Interviewer: How does an antibody grip a small, acidic protein whose helices mix carboxylates with hydrophobic side chains? The target is bacterial D-alanine--poly(phosphoribitol) ligase subunit 2: MEKVRDFVTEYIQREYTISEQMDIMELNYIETGYIDSLGLVQFIATIEDEFAIEFTEDELENPDIKVVGKLIHLIEKKIDGREM

The starting Fv, numbered sequentially along each chain, is: VH: QVQLQQSDAELVKPGASVKISCKASGYKSTTYRMHWVKQKPEQGLEWIGYIILLVGLTKYNEKFKGKATLTADKSSSTAYMQLNSLTSEDSAVYFCKMAGRDYWGQGTTLTVSS VL: DIVMTQSQKFMSTSLGNRVSVTCKASQNIGYSLAWFQQKPGQSPKTLIYSADTRHSGVPDRFTGSGSGTDFTLTINNVQSEDLAEYFCQQRRDEVRTFGGGTKLEIK

Computed backbone of the complex, before any changes:
């Protein structure tokens, strides 16, 4: 979804300077040091607020959440699953 | 289902402090961002700030820095807002609002009178 | 701070009509806009988030549209229970700001 991608990438670019040579969708923003553990909590809480979704503890422990492109797909999945 | 229960209405004198509570129950998330909002009679809504209950991380509207202090007790899933040096301008209804599915508390009426 | 302007303070309409409530942001906020309904004596209730996405349980006669700086909440087939005040809120900046509100009267 375009809204999710724009939000996530703009958030990261606003908070941190990203090299133009890097594919942002492949960025592991935790391993590169752009966002630490406290920053991750803040980022996830911001996403929950923006898209009206809730992450479980298991989802927060999934290493996919640390990679921009995979995080976007997880968010999109949660948005779609909430429409019940 | 998530419910937010706020503490009872308060009647206080100018210069005093008050601490308003907001207890969450039935929640699914582990991070929970709790927002606080002020509404004066016949006026609009003002955002005060938020706290992330899990870690106690706060963000404030600059207008309310020094006036409001947000804290949390994560073991009881309760957020608190302390308002200091009260004046008649602080008389309002105060709401807590959980992020995610936009759950709202019932509001706490604060009346500051001499 | 991002200023949110609702240019009409009051609107009046009849049952079954279509009404549009507008909201303008002082700078580009993308899609990061929510609409709230507040009935007299009640807490606000979220109608729309992300500019055009209805919150759970909101009737489909409520629609949100717009992006960037200009946003509209449209209420089709207005019902008597729609008597309320409607607020927009930007969520682009961590410092949230609300519009001044639009009170809807039903004749």

Designer: Buried carboxylates need partners to replace the water they lose. All structures and outcomes here come from computation, not experiment. Each trial is compared with the template, the best design so far.

Interviewer: What does heavy-chain Tyr103Trp do? This CDR-H3 tyrosine grazes target Glu54.

Designer: It is computed to be neutral. Tryptophan rests against Glu54, apparently to little benefit, so tyrosine stays.

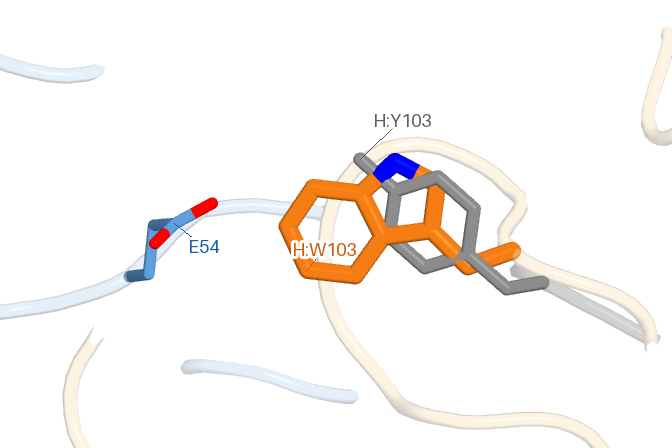
Heavy-chain Tyr103Trp near target Glu54, with the old side chain gray, the new orange and target residues blue. Only one of the repeated predictions is pictured each time, with dashes for its possible hydrogen bonds; the discussion ignores those that don't recur across predictions.

Interviewer: And heavy-chain Arg33Lys? This CDR-H1 arginine contacts target Ala45, hydrogen-bonds to Thr46 and the Gln42 backbone, and salt-bridges Asp49.

Designer: Predicted binding is about unchanged, and arginine stays. Lysine loses the hydrogen bonds but keeps Ala45 and the salt bridge, suggesting that charge matters most.

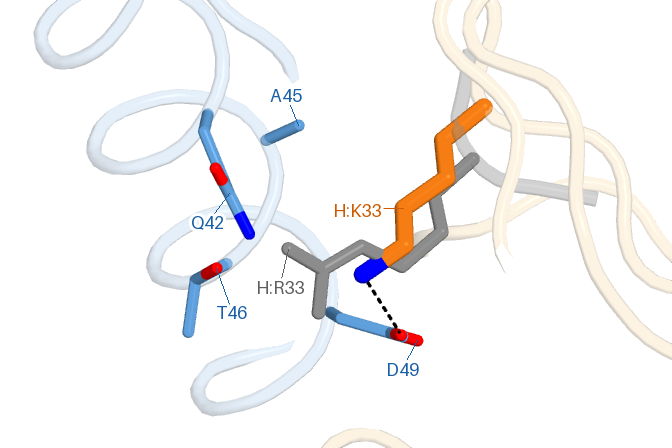
Heavy-chain Arg33Lys with target Gln42, Ala45, Thr46 and Asp49.

Interviewer: In CDR-L3, the arginine replaced by light-chain Arg91His hardly reaches target Asp49 and Glu50.

Designer: That mutation is computed to be favorable and enters the template. Histidine lies against Glu50 and hydrogen-bonds to it, probably fitting better than the long arginine. Elsewhere, heavy-chain Arg101 gains a salt bridge to target Glu54, while two hydrogen bonds to target Glu48 disappear.

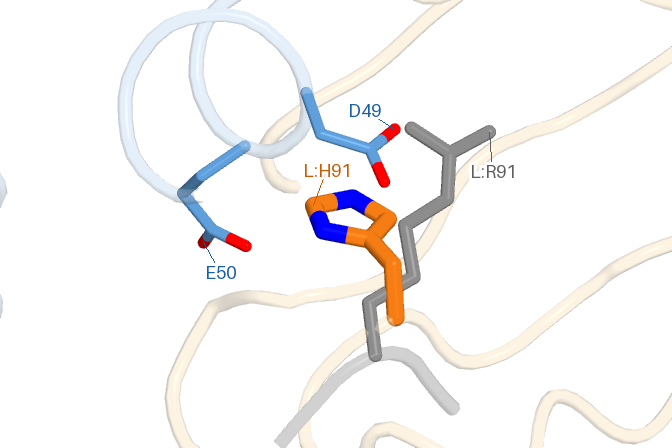
Light-chain Arg91His with target Asp49 and Glu50.

Interviewer: What about light-chain Arg96Lys, where arginine salt-bridges target Asp49?

Designer: This variant is expected to be a weaker binder. Lysine keeps the charge but loses the bridge, perhaps lacking the reach.

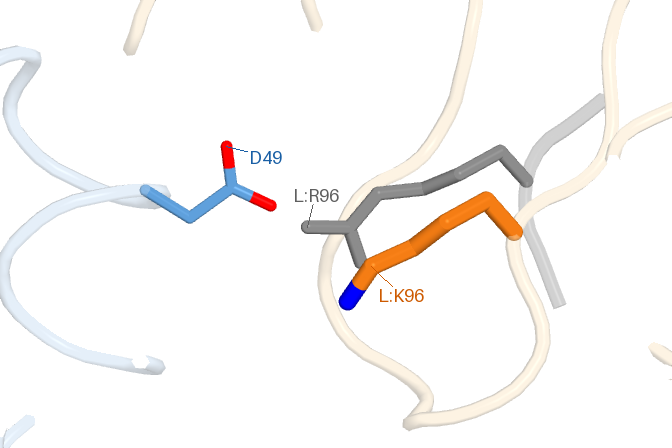
Light-chain Arg96Lys with target Asp49.

Interviewer: Heavy-chain Gly100Ala adds a methyl where CDR-H3 skims target Glu48, Asp49, Ala52 and Ile53.

Designer: It is computed to be unfavorable. Alanine gains no firm contact, and heavy-chain His35 stops packing against Asp49. The loop may need glycine's flexibility.

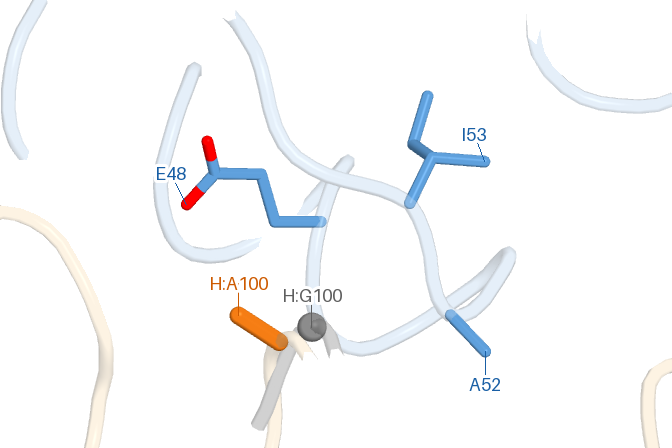
Heavy-chain Gly100Ala with target Glu48, Ala52 and Ile53.

Interviewer: Take light-chain Gly30Arg/Thr53Asn. The CDR-L1 glycine has no lasting contact, and the CDR-L2 threonine hydrogen-bonds to target Lys3.

Designer: The pair is expected to give a stronger binder, and both are carried forward. Arginine salt-bridges target Glu10, while asparagine keeps the Lys3 bond. The new charge pair is a plausible cause, but neither mutation is isolated.

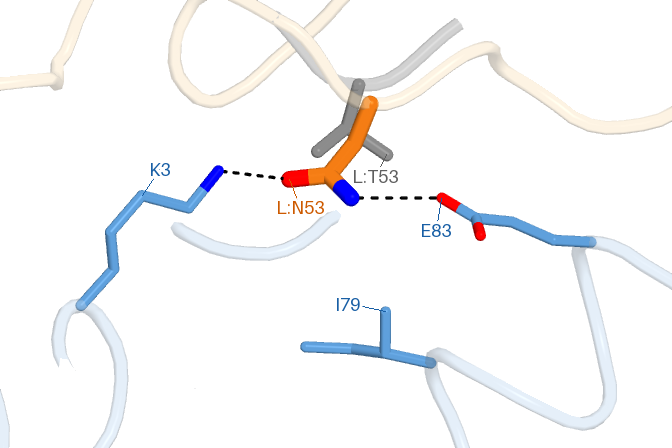
Light-chain Thr53Asn with target Lys3, Ile79 and Glu83.

Interviewer: How does heavy-chain Gly100Ala fare on this template, where glycine forms a backbone hydrogen bond with target Ile53?

Designer: Again it is computed to be unfavorable. Alanine touches target Glu54 and loses that bond, suggesting the methyl shifts the loop.

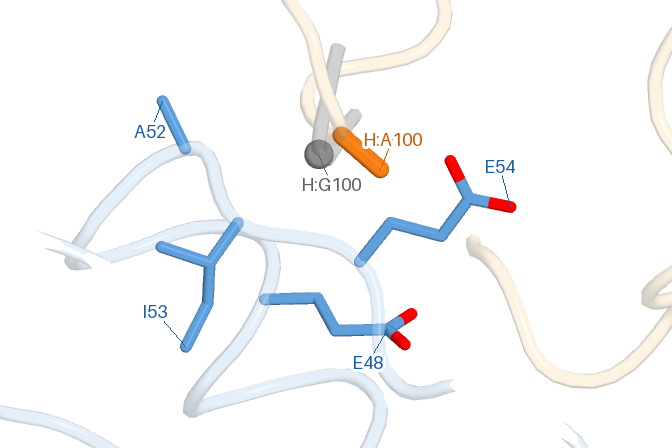
Heavy-chain Gly100Ala with target Glu48, Ala52, Ile53 and Glu54.

Interviewer: And light-chain Ser56Val, where serine leans on target Arg82?

Designer: The prediction hardly moves, so serine stays. Valine makes the same contact, apparently gaining nothing from being more hydrophobic.

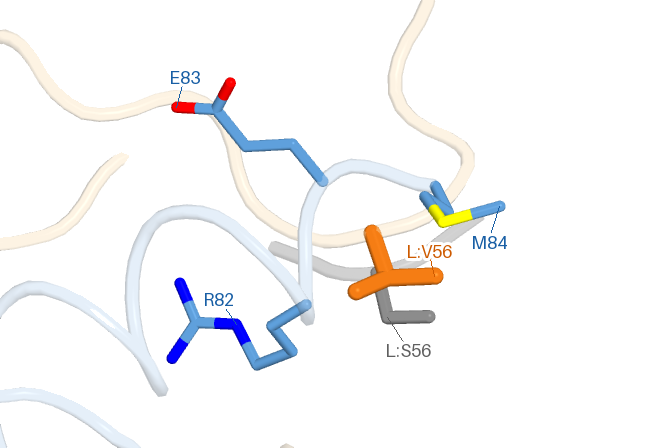
Light-chain Ser56Val with target Arg82, Glu83 and Met84.

Interviewer: Consider light-chain Tyr31His/Tyr49Phe. The first tyrosine lies against target Lys3. The second, in the framework, contacts target Phe51, Ala52 and Arg82, hydrogen-bonding to the last.

Designer: Together they are computed to be neutral and are not kept. Both rings preserve the packing, and the lost hydrogen bond seems dispensable.

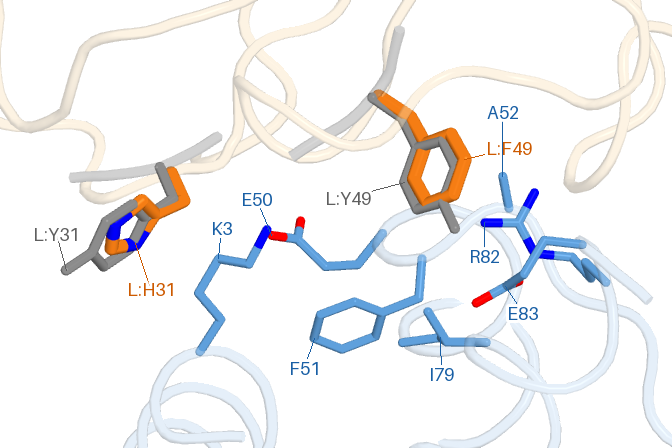
Light-chain Tyr31His/Tyr49Phe with target Lys3, Phe51, Ala52, Arg82 and nearby residues.

Interviewer: What does light-chain His91Thr do, given histidine's packing and hydrogen bond with target Glu50?

Designer: Binding is expected to be similar, and histidine remains. Threonine also hydrogen-bonds to Glu50, so a compact donor may be enough.

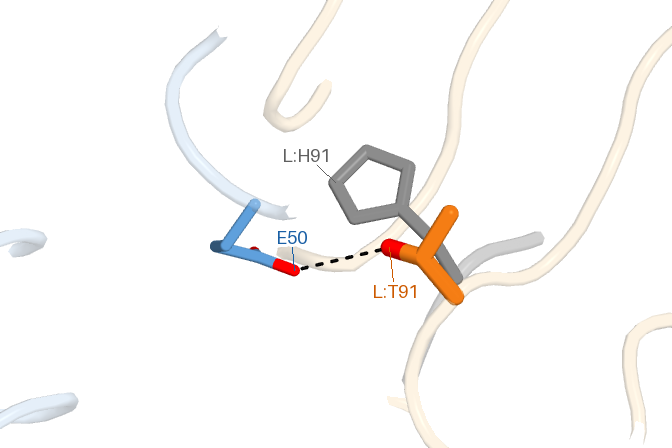
Light-chain His91Thr with target Glu50.

Interviewer: Heavy-chain Ala99Gly removes a methyl that sits against target Asp49.

Designer: This is computed to be favorable and joins the template. Glycine itself scarcely meets Asp49, but the neighboring Gly100 backbone now hydrogen-bonds to it, and heavy-chain Ile52 gains contact with target Val41. Removing the methyl probably lets the loop settle against the carboxylate.

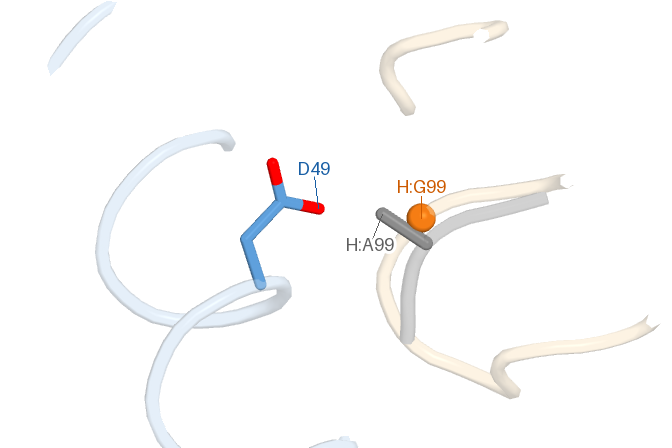
Heavy-chain Ala99Gly with target Asp49.

Interviewer: And light-chain Ser50Tyr? This CDR-L2 residue hydrogen-bonds through its backbone to target Lys3, and also to the backbone of target Glu50.

Designer: The result is expected to be a weaker binder. Tyrosine contacts Lys3, Glu50 and Phe51, but both bonds vanish, as does the one from light-chain Asn53 to Lys3. Its bulk probably disrupts this polar network.

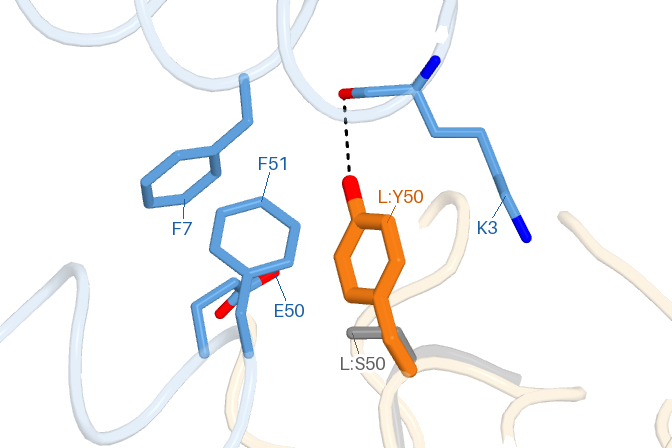
Light-chain Ser50Tyr with target Lys3, Phe7, Glu50 and Phe51.

Interviewer: What of heavy-chain Leu57Phe/Gly100Ala? The CDR-H2 leucine rests on target Gln42, and the glycine backbone bonds to target Asp49.

Designer: The combination is computed to be unfavorable. Phenylalanine largely loses Gln42, while alanine trades the Asp49 bond for packing on target Glu48 and a backbone bond to Ile53. Alanine's earlier results make it a suspect, leaving phenylalanine's share unclear.

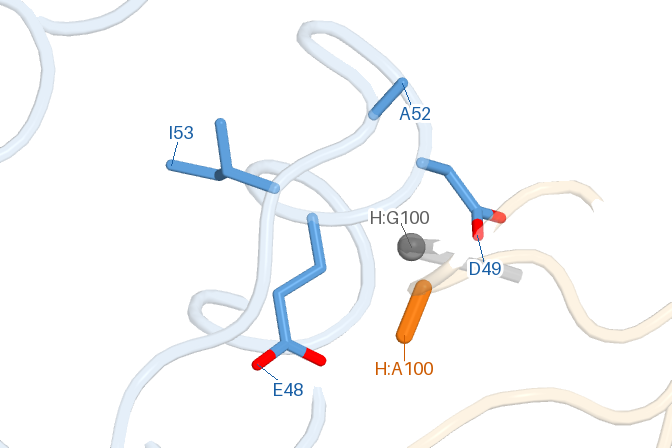
Heavy-chain Gly100Ala with target Glu48, Asp49, Ala52 and Ile53.

Interviewer: Heavy-chain Arg33Gln/Arg101Phe replaces the arginines that salt-bridge target Asp49 and Glu54, respectively.

Designer: That design is expected to be a much weaker binder. Glutamine holds only target Ala45, phenylalanine merely rests on Glu54, and heavy-chain His35 loses its Asp49 hydrogen bond. Uncompensated carboxylates are the likely cost, though the two mutations cannot be separated.

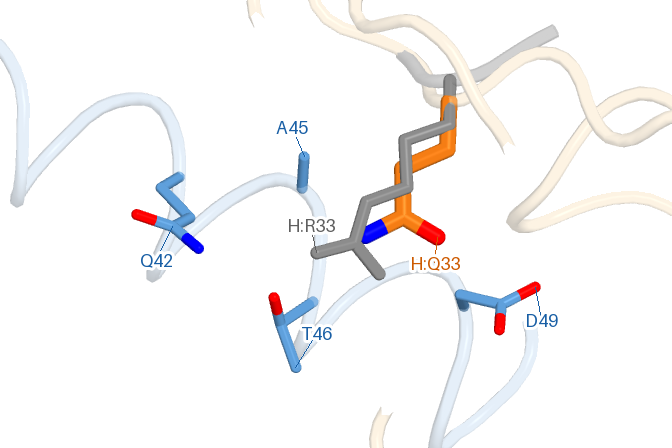
Heavy-chain Arg33Gln with target Gln42, Ala45, Thr46 and Asp49.

Interviewer: How about heavy-chain Tyr27Asn/light-chain Arg96Lys? The CDR-H1 tyrosine lies against target Glu54, and the arginine pairs with target Asp49.

Designer: They are computed to be unfavorable, despite new backbone bonds from heavy-chain Lys28 and Ser29 to Glu54. Asparagine only brushes Glu54, and lysine has no stable contact. Lysine's earlier loss of the bridge suggests it contributes here too.

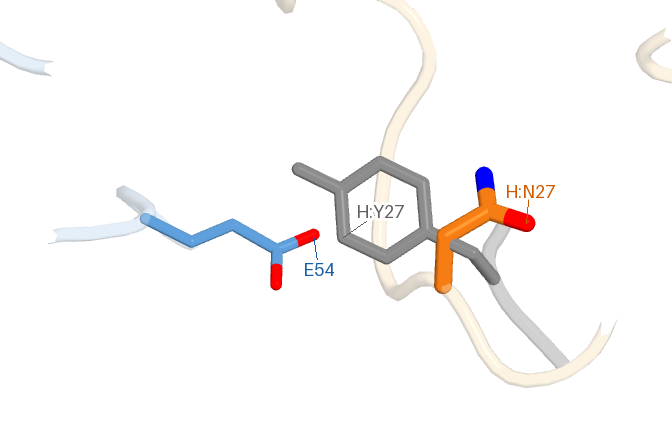
Heavy-chain Tyr27Asn with target Glu54.

Interviewer: In heavy-chain Gly99Val/light-chain Ser56Thr, the old residues only graze target Asp49 and Arg82, respectively.

Designer: This pair is computed to be strongly unfavorable. Threonine bonds to the Arg82 backbone and valine presses on target Asp49 and Ala52, but heavy-chain Gly100 loses its Asp49 bond. Crowding by valine would fit the preference for glycine over alanine, although it is not tested alone.

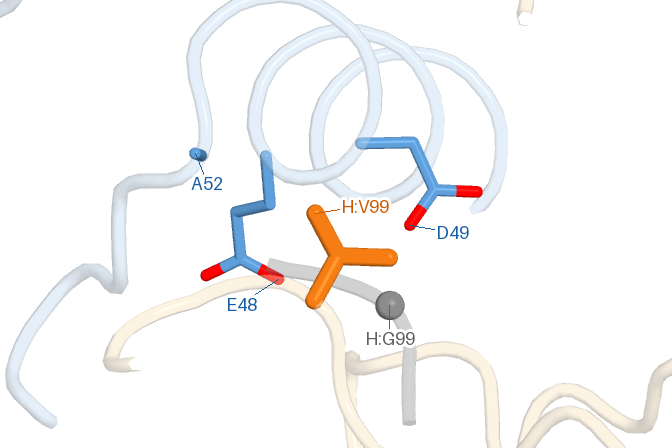
Heavy-chain Gly99Val with target Glu48, Asp49 and Ala52.

Interviewer: And heavy-chain Arg33Glu/light-chain Arg30Gly? These arginines salt-bridge target Asp49 and Glu10, respectively.

Designer: A far weaker binder is expected. Both bridges go, heavy-chain His35 loses its Asp49 bond, and glutamate puts a negative charge beside Asp49. Repulsion probably compounds the lost attraction, but each mutation's share is unknown.

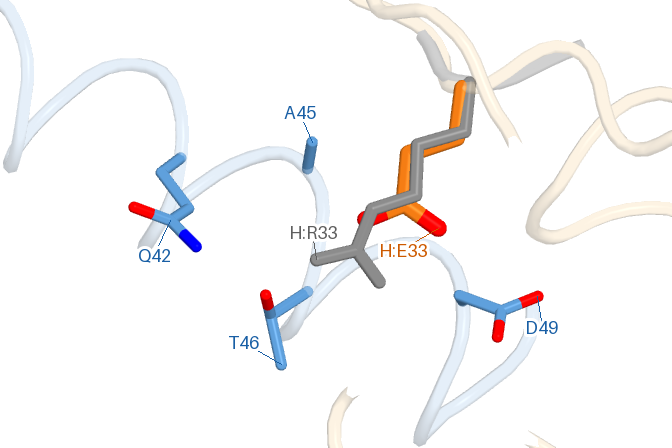
Heavy-chain Arg33Glu with target Gln42, Ala45, Thr46 and Asp49.

Interviewer: Which design comes out best?

Designer: The one carrying heavy-chain Ala99Gly and light-chain Gly30Arg/Thr53Asn/Arg91His. It is expected to be a much stronger binder than the start, with moderate confidence in the modelled interface. Its sequence is: VH: QVQLQQSDAELVKPGASVKISCKASGYKSTTYRMHWVKQKPEQGLEWIGYIILLVGLTKYNEKFKGKATLTADKSSSTAYMQLNSLTSEDSAVYFCKMGGRDYWGQGTTLTVSS VL: DIVMTQSQKFMSTSLGNRVSVTCKASQNIRYSLAWFQQKPGQSPKTLIYSADNRHSGVPDRFTGSGSGTDFTLTINNVQSEDLAEYFCQQHRDEVRTFGGGTKLEIK

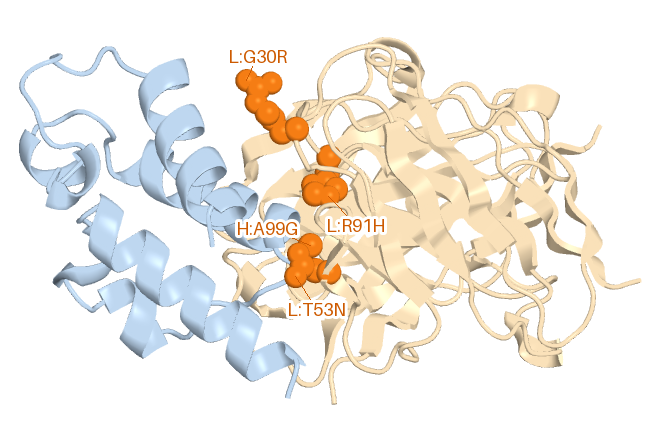
The final complex, with the target pale blue, the binder pale orange and side chains that differ from the start as orange spheres.

Interviewer: So what does this target want?

Designer: The predictions favor surrounding target Asp49 with a positive side chain at heavy-chain 33, arginine at light-chain 96, and hydrogen bonds from heavy-chain His35 and the Gly100 backbone. Glycines at heavy-chain 99 and 100 seem to let that loop fit. Target Glu50 suits a compact donor at light-chain 91, while Glu10 pairs with light-chain Arg30 and Arg92, and Glu54 with heavy-chain Arg101.

Around these, heavy-chain Ile52 and Val55 cover target Val41, a ring at light-chain 49 meets Phe51 and Ala52, and small polar residues in CDR-L2 hold Lys3. The predictions argue against bulk at heavy-chain 99 or 100 or light-chain 50, lysine at light-chain 96, and removing or reversing the positive charges that face the target's carboxylates.